Nanobody design against a Xanthomonas DUF1902 domain-containing protein

Target sequence: MTRETTQMKIFQIDDMEWWIGQDAETVRAAVQDEQGRTEEDLEDFEEVSDESLDVLMFQDTDEDELPTSAPRTFREQLAIEVAEGGQFPRLFAAESY

Starting nanobody: EVQLVESGGGLVQAGGSLRLFCAASGFTLGGSIMAWLRQAPGKRREWVALILSSDGTRYAKSVKDRFTISRDNAKNTVSLQMNSLKPEDTAIYFCAKFSFSNSGMSLSWGQGTQVTVSS

Modelled complex:
């Protein structure tokens, strides 16, 4: 069997945002560069634990932030994001204001 | 030891059908997140179909309504039914497993099975 490992993880930036990426340093740098955030703004930055992937829920929404599908776990959404590909790191999920 | 063995590939005429199988061992398939990927010559490996732990399914736009992913937990197999095949579907098809740990999410796949669709 051929096996390739991509260590993709979820990071909580603050109470409102989560990002997907390979490691904390790369994700933190990307957030600071893209959003102009200070180190104080990211004092609560942390990796989402494996157990939390089944507790945190992801919701698809339309432009009015209304649900368009049943919610799914962050674990399932992480698999979808990696399968679909694209550039990492990037925004994974955000709470509505 | 996790093992994934793909089978069922072959040569088929455009418009035909094939069913691929993935024999999984070393883990329990029920509740796992599984996928089919494919890679055509000279192209990047691309996602084809996904079956979630909830049994929800997702498909790449190019195969939607033609391909169906399913699993048989009693046999520990994942299948891909491929209908209305096109020459563009020619590729090596891989069965893939998502694994999760405190080190993050990782993906592994087997050796693949060749599907060739002729005009």
């Amino acid at each position: 069997m051929t096996r390739e490992t991509t260590q993709m993880k979820i990071f909580q930036i603050d109470d409102m945002e989560w990002w997907i990426g390979q490691d904390a340093e790369t994700v933190r740098a990307a957030v600071q560069d893209e959003q102009g955030r200070t180190e104080e703004d990211l004092e609560d930055f942390e990796e989402v634990s494996d157990e939390s992937l089944d507790v945190l829920m992801f919701q698809d929404t339309d432009e009015d932030e209304l649900p368009t599908s049943a919610p799914r776990t962050f674990r399932e959404q992480l698999a979808i994001e990696v399968a679909e590909g694209g550039q990492f790191p990037r925004l994974f999920a955000a709470e509505s204001y | 030891e996790v093992q994934l063995v793909e089978s069922g590939g072959g040569l088929v005429q455009a418009g035909g059908s094939l069913r691929l199988f993935c024999a999984a061992s070393g883990f329990t398939l029920g509740g796992s997140i599984m996928a089919w990927l494919r890679q055509a010559p000279g192209k990047r490996r691309e996602w084809v179909a996904l079956i979630l732990s909830s049994d929800g399914t997702r498909y790449a736009k190019s195969v939607k309504d033609r391909f169906t992913i399913s699993r048989d937990n009693a046999k520990n197999t994942v299948s891909l039914q491929m209908n209305s095949l096109k020459p563009e579907d020619t590729a090596i098809y891989f069965c893939a497993k998502f694994s999760f740990s405190n080190s993050g999410m990782s993906l592994s796949w087997g050796q693949g099975t060749q599907v060739t669709v002729s005009s």

The site has two main parts: a target helix running from R75 to E84, and the target's N-terminal stretch, M1 to K9. The nanobody's three CDRs and framework W47 meet the helix, while CDR3 and framework W109 run along the N-terminal stretch. Numbering is sequential along each chain and follows no antibody scheme. All structures and binding outcomes here come from prediction, and none is measured. Substitutions are always in the binder.

1. M105I changes a CDR3 methionine that rests on target L78 and V82 and pairs its backbone with target M8. On a quick pass, the prediction is that M105I helps binding, and it is kept. Isoleucine holds both helix contacts, its backbone pairs with target T6 instead, and binder S106 gains a hydrogen bond to target T5. The branched, less flexible side chain may seat better on this nonpolar patch.

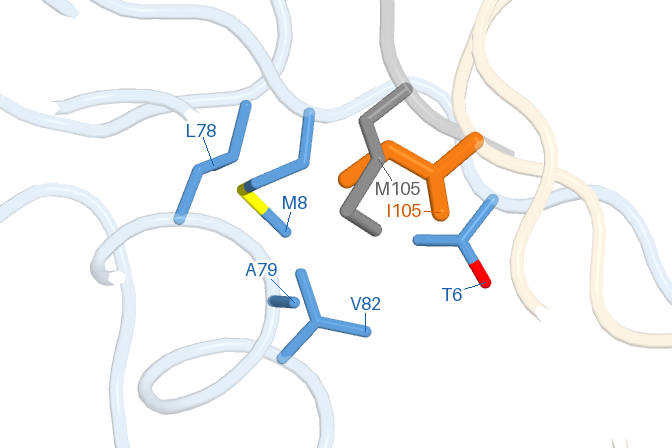
M105I, with the old side chain in gray, the new one in orange, and target T6, M8, L78, A79 and V82 in blue. Throughout, dashed lines are the polar contacts of just the one model drawn; only those that persist from model to model count as bonds in the text.

2. S101D replaces a CDR3 serine with no lasting target contact. It may leave the binder about as potent in predicted binding as the best design so far, and is not kept. The aspartate forms a salt bridge with target R3, but pairing with a presumably mobile terminus may be worth little.

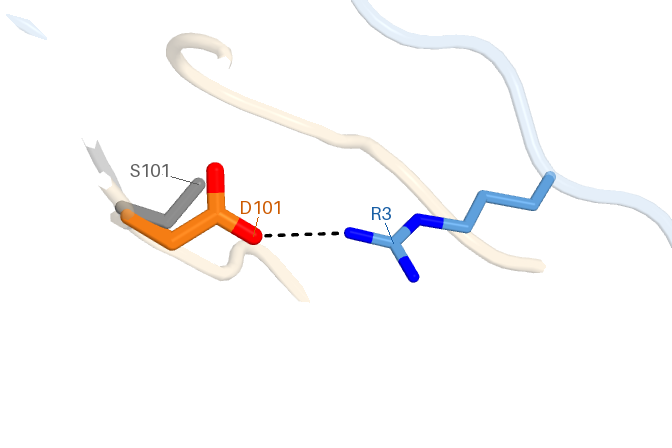
S101D beside target R3.

3. R58L removes a CDR2 arginine that leans on target I80, forms a salt bridge with E84 and lies near the like-charged R72. The variant shows poorer predicted binding and is dropped. Leucine still touches target I80, but the bridge goes, as do binder L52's contact with I80 and binder S53's hydrogen bond to E76. These losses may outweigh any relief of charge repulsion.

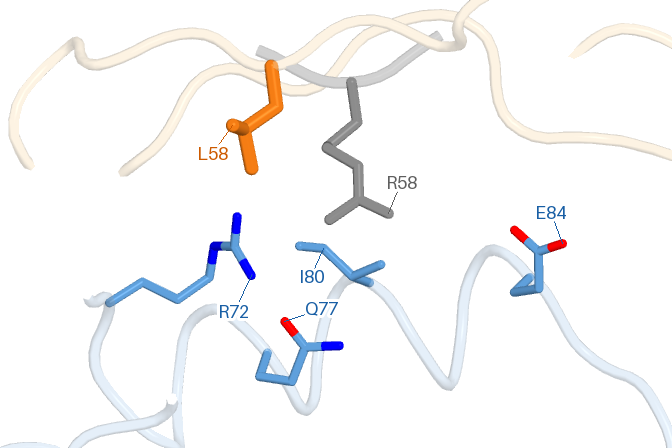
R58L with target R72, Q77, I80 and E84.

4. S54N alters a CDR2 serine that hydrogen-bonds to target E76 through both backbone and side chain. At first look it seems to hurt predicted binding, so serine stays. Asparagine only grazes E76, and binder S53 loses its bond there too. The larger side chain probably fits this loop arrangement poorly.

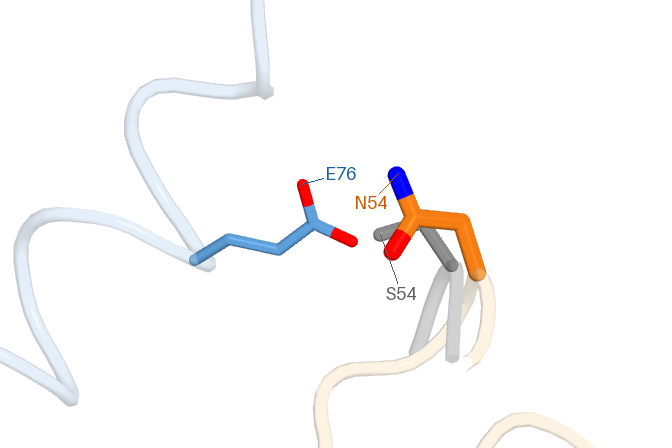
S54N beside target E76.

5. S32I, L52F and L107M come together. Binder S32 in CDR1 has no regular contact, L52 in CDR2 lies on target E76 and I80, and L107 in CDR3 pairs backbones with target E4. The set is predicted to make the binder more potent, and all three are carried forward. I32 stays out of contact, F52 covers the same target pair, and M107 bonds to target T5 through its backbone while packing against T5 and A83. Binder W47 gains a hydrogen bond to target E84 and binder R58 a salt bridge to D60, though binder S53's bond to E76 is lost. M107 may help by spanning both parts of the site, but no substitution is isolated.

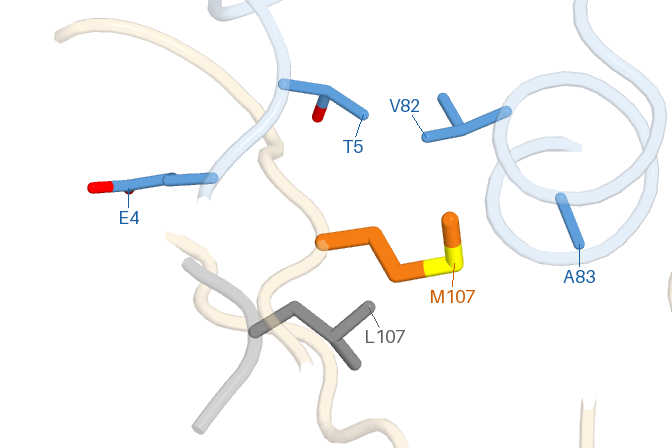
L107M with target E4, T5, V82 and A83.

6. F100W, S101D and N102G rework CDR3. F100 sits against target L53 and R75, S101 brushes target Q7, and N102 brushes target K9 and E47. The variant shows essentially unchanged predicted binding and is set aside. W100 also reaches target L78, and binder S103 picks up target E47, S49 and D50, while binder I105 leaves V82. Gains and losses may cancel.

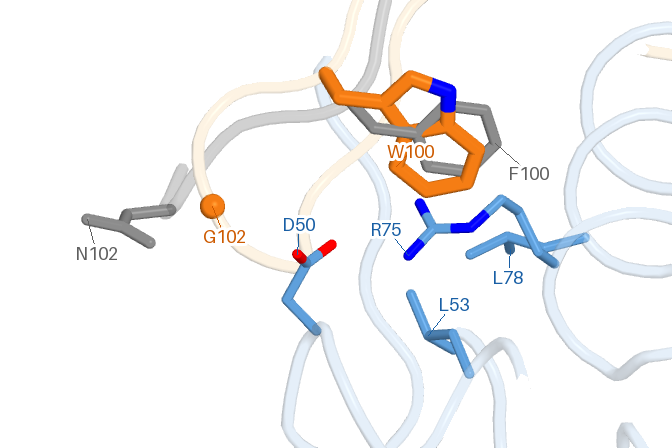
F100W and N102G with target D50, L53, R75 and L78.

7. L50Y, I105Q and M107L change three nonpolar contacts: L50 in CDR2 on target I80, I105 on target M8, L78, A79 and V82, and M107 on target T5 and A83. A quick reading is that they badly hurt predicted binding, and none is kept. No reliable complex emerges, so contacts cannot explain the loss. Polar glutamine on a nonpolar patch and crowding by tyrosine are both plausible causes.

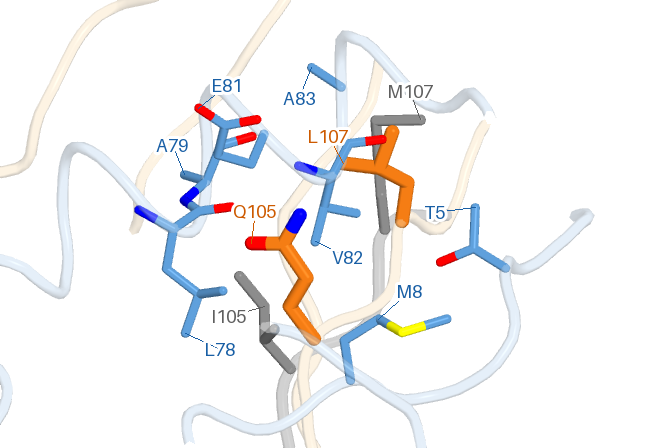
I105Q and M107L laid onto the earlier design's pose, with target T5, M8, L78, A79, V82 and A83.

8. L50P, R58K and M107W affect two residues on target I80, of which R58 also bridges to target D60, and the methionine spanning target T5 and A83. By prediction they may render the binder far less potent, and they are discarded. P50 retains I80 and K58 the bridge, but W107 moves to target E4, and binder I33, F98 and F100 each lose a helix contact. Tryptophan may be too large, or proline may distort its strand.

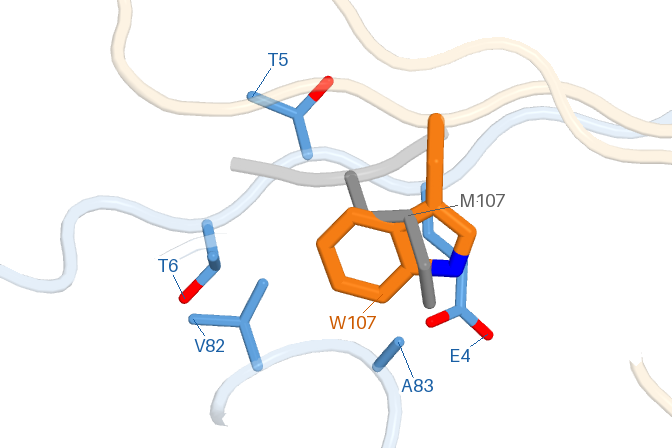
M107W with target E4, T5, T6, V82 and A83.

9. I32S, I105F and M107L revert the noncontacting I32 and the methionine on target T5 and A83, and enlarge the residue on target M8, L78, A79 and V82. The variant shows much poorer predicted binding and is dropped. The backbone bonds survive, but F105 no longer packs against target M8 or V82, nor L107 against T5. This suggests that backbone pairing also needs well-fitting side chains.

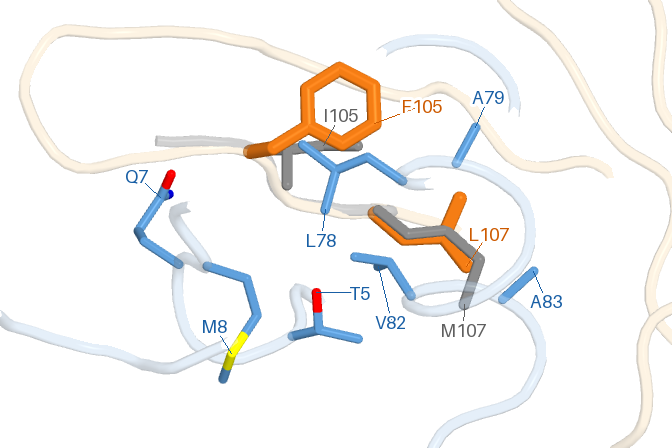
I105F and M107L with target T5, M8, L78, A79, V82 and A83.

10. R58S, I105F and M107Q replace the binder's partner for target D60 and its two residues wedged between the helix and the N-terminal stretch. In the model they seem to hurt binding severely, and are not kept. The binder cannot be placed with confidence, so a poor fit at 105 and added polarity at 107 remain guesses.

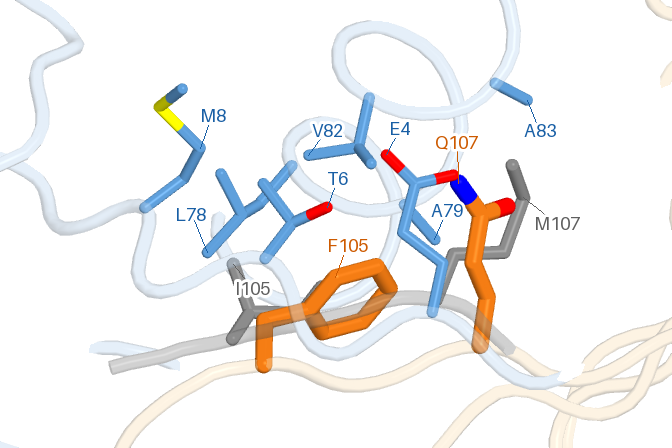
I105F and M107Q with target E4, T6, M8, L78, A79, V82 and A83.

11. L50H alone replaces the leucine against target I80. It is predicted to render the binder far less potent than the best design so far, so leucine stays. Histidine touches target A79 and I80 and hydrogen-bonds to the A79 backbone, while binder W47 loses its bond to E84. Burying a polar ring probably costs more than the new bond returns.

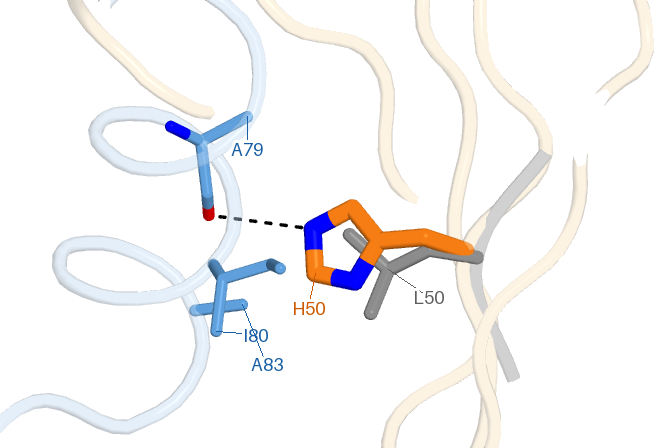
L50H with target A79, I80 and A83.

12. R58S, S103I and S106N change the arginine on target D60 and I80, a CDR3 serine skimming target Q7 and K9, and another that bonds to target E4 and touches Q7. The variant shows about the same predicted binding and is not adopted. S58 loses the bridge, I103 rests on Q7, and N106 preserves the E4 bond. New packing by binder W47 on target I80 and binder F52 on target R72 may compensate for the bridge.

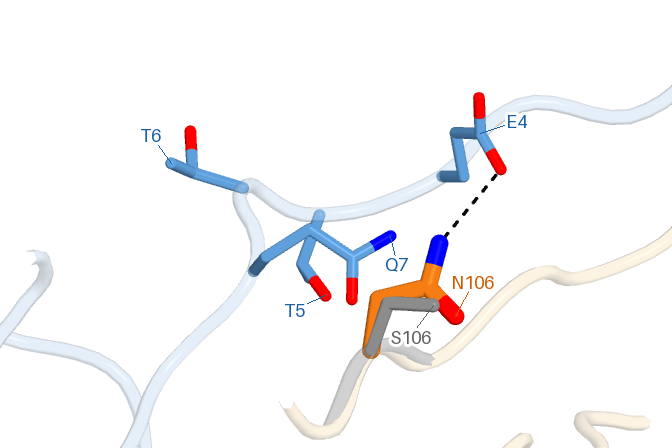
S106N with target E4, T5, T6 and Q7.

13. L50W, S54N and I105Y enlarge the leucine on target I80, a serine now just grazing target E76, and the isoleucine between target M8 and the helix. A quick pass predicts a large loss of binding, and the set is dropped. The binder shifts: W50 meets target I80 and A83, N54 brushes target P71, and Y105 pairs with target T5 in place of M8. Binder I33 and F98 both leave target A79. The two large rings likely force the move.

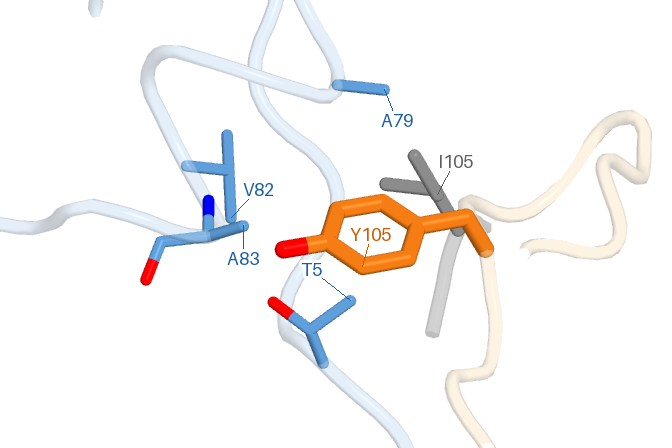
I105Y with target T5, A79, V82 and A83, the old binder laid onto the new pose.

14. R58Y, S103N and M107Q alter the bridge to target D60, a light contact with target Q7 and K9, and the packing on target T5 and A83. They may leave the binder far less potent in predicted binding, and are discarded. There is no dependable pose to interpret. M107Q also appears in step 10, which makes it suspect without isolating it.

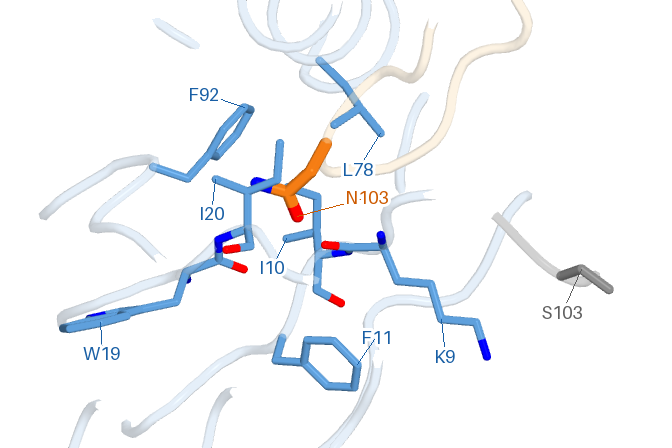
S103N laid onto the earlier design's pose, with target K9, I10, F11, W19, I20, L78 and F92.

15. R58E, F98S and N102H reverse the charge facing target D60, remove a CDR3 ring from target A79, V82 and A83, and change a faint contact with target K9 and E47. The variant shows much poorer predicted binding and is dropped. Its placement is uncertain, but repulsion from D60 and lost nonpolar cover on the helix could each contribute.

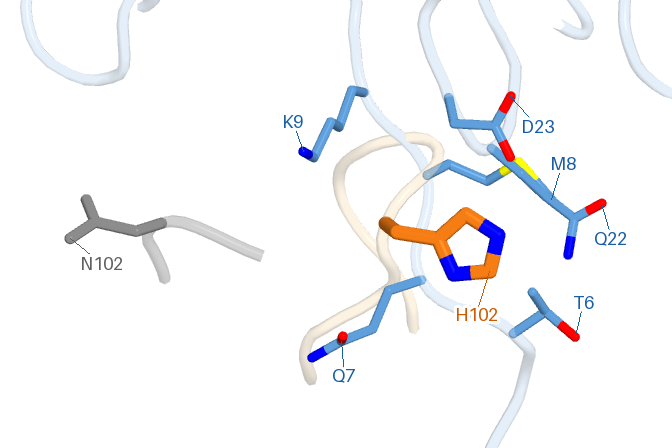
N102H laid onto the earlier design's pose, with target T6, Q7, M8, K9, Q22 and D23.

16. I33P, F52L and F100L change the CDR1 residue on target A79, the ring on target E76 and I80, and the ring on target L53 and R75. Together they seem to hurt predicted binding greatly, and none is kept. P33 still meets A79, but L52 hardly reaches its partners, L100 makes no stable contact, and binder I105 loses its packing on M8. The leucines are probably too small to replace the rings here.

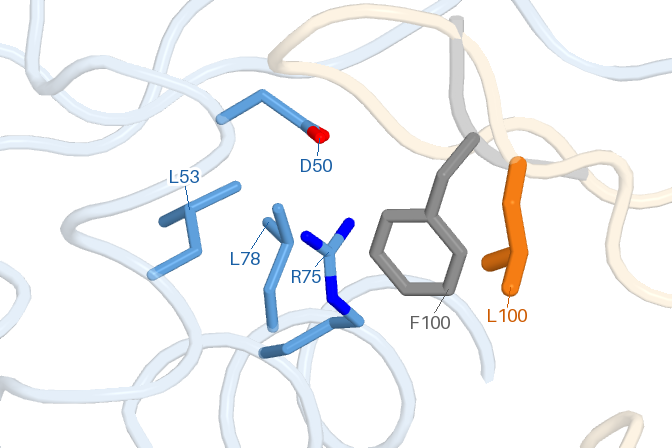
F100L with target D50, L53, R75 and L78.

17. R58K, N102G and G104A change the arginine on target D60 and I80 and two CDR3 residues that skim target K9, with N102 also near target E47 and G104 near target M8. They are predicted to make the binder more potent than the best design so far, and are kept. K58 retains its contacts and adds packing on target R72, A104 settles against target Q7 and K9, and G102 grazes target D50. Binder S103 gains target E47 and D50 while I105 leaves V82. Those last shifts also accompany N102G in the neutral step 6, so K58 or A104 may supply the gain, though neither is tested alone.

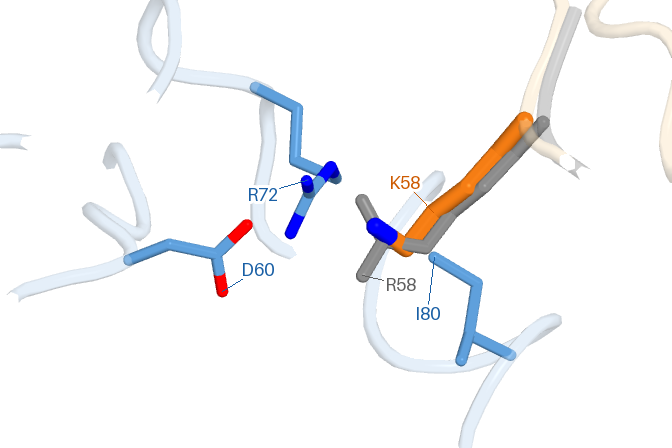
R58K with target D60, R72 and I80.

The best design overall comes from step 17 and carries S32I, L52F, R58K, N102G, G104A, M105I and L107M. It is predicted to bind far better than the start, with a confidently modelled interface.

Final sequence: EVQLVESGGGLVQAGGSLRLFCAASGFTLGGIIMAWLRQAPGKRREWVALIFSSDGTKYAKSVKDRFTISRDNAKNTVSLQMNSLKPEDTAIYFCAKFSFSGSAISMSWGQGTQVTVSS

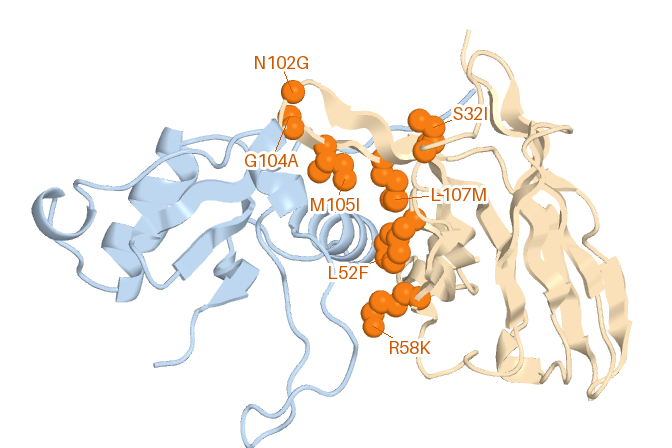
The whole final complex, with the target in pale blue, the binder in pale orange and the side chains that differ from the start as orange spheres.

The predictions favor a binder that covers the target helix with nonpolar side chains while pairing its backbone with the N-terminal stretch. Binder I33, W47, L50, F52 and F98 cover the helix around target A79, I80 and A83, and binder F100 reaches target L53 and R75. Binder I105, M107 and W109 pair with target M8, T5 and R3 respectively, the first two also touching the helix. Single substitutions support isoleucine at 105 and leucine at 50. Support for methionine at 107 and aromatic rings at 52, 98 and 100 comes only from combinations.

At the binder's edges, the predictions favor lysine or arginine at 58 near target D60, although serine is tolerated in one combination, and small residues at 102 and 104. They argue against large rings or polar side chains at 50, 105 and 107, and against shrinking the aromatic contacts. An added salt bridge or hydrogen bond, as with S101D or L50H, is not enough by itself to improve predicted binding.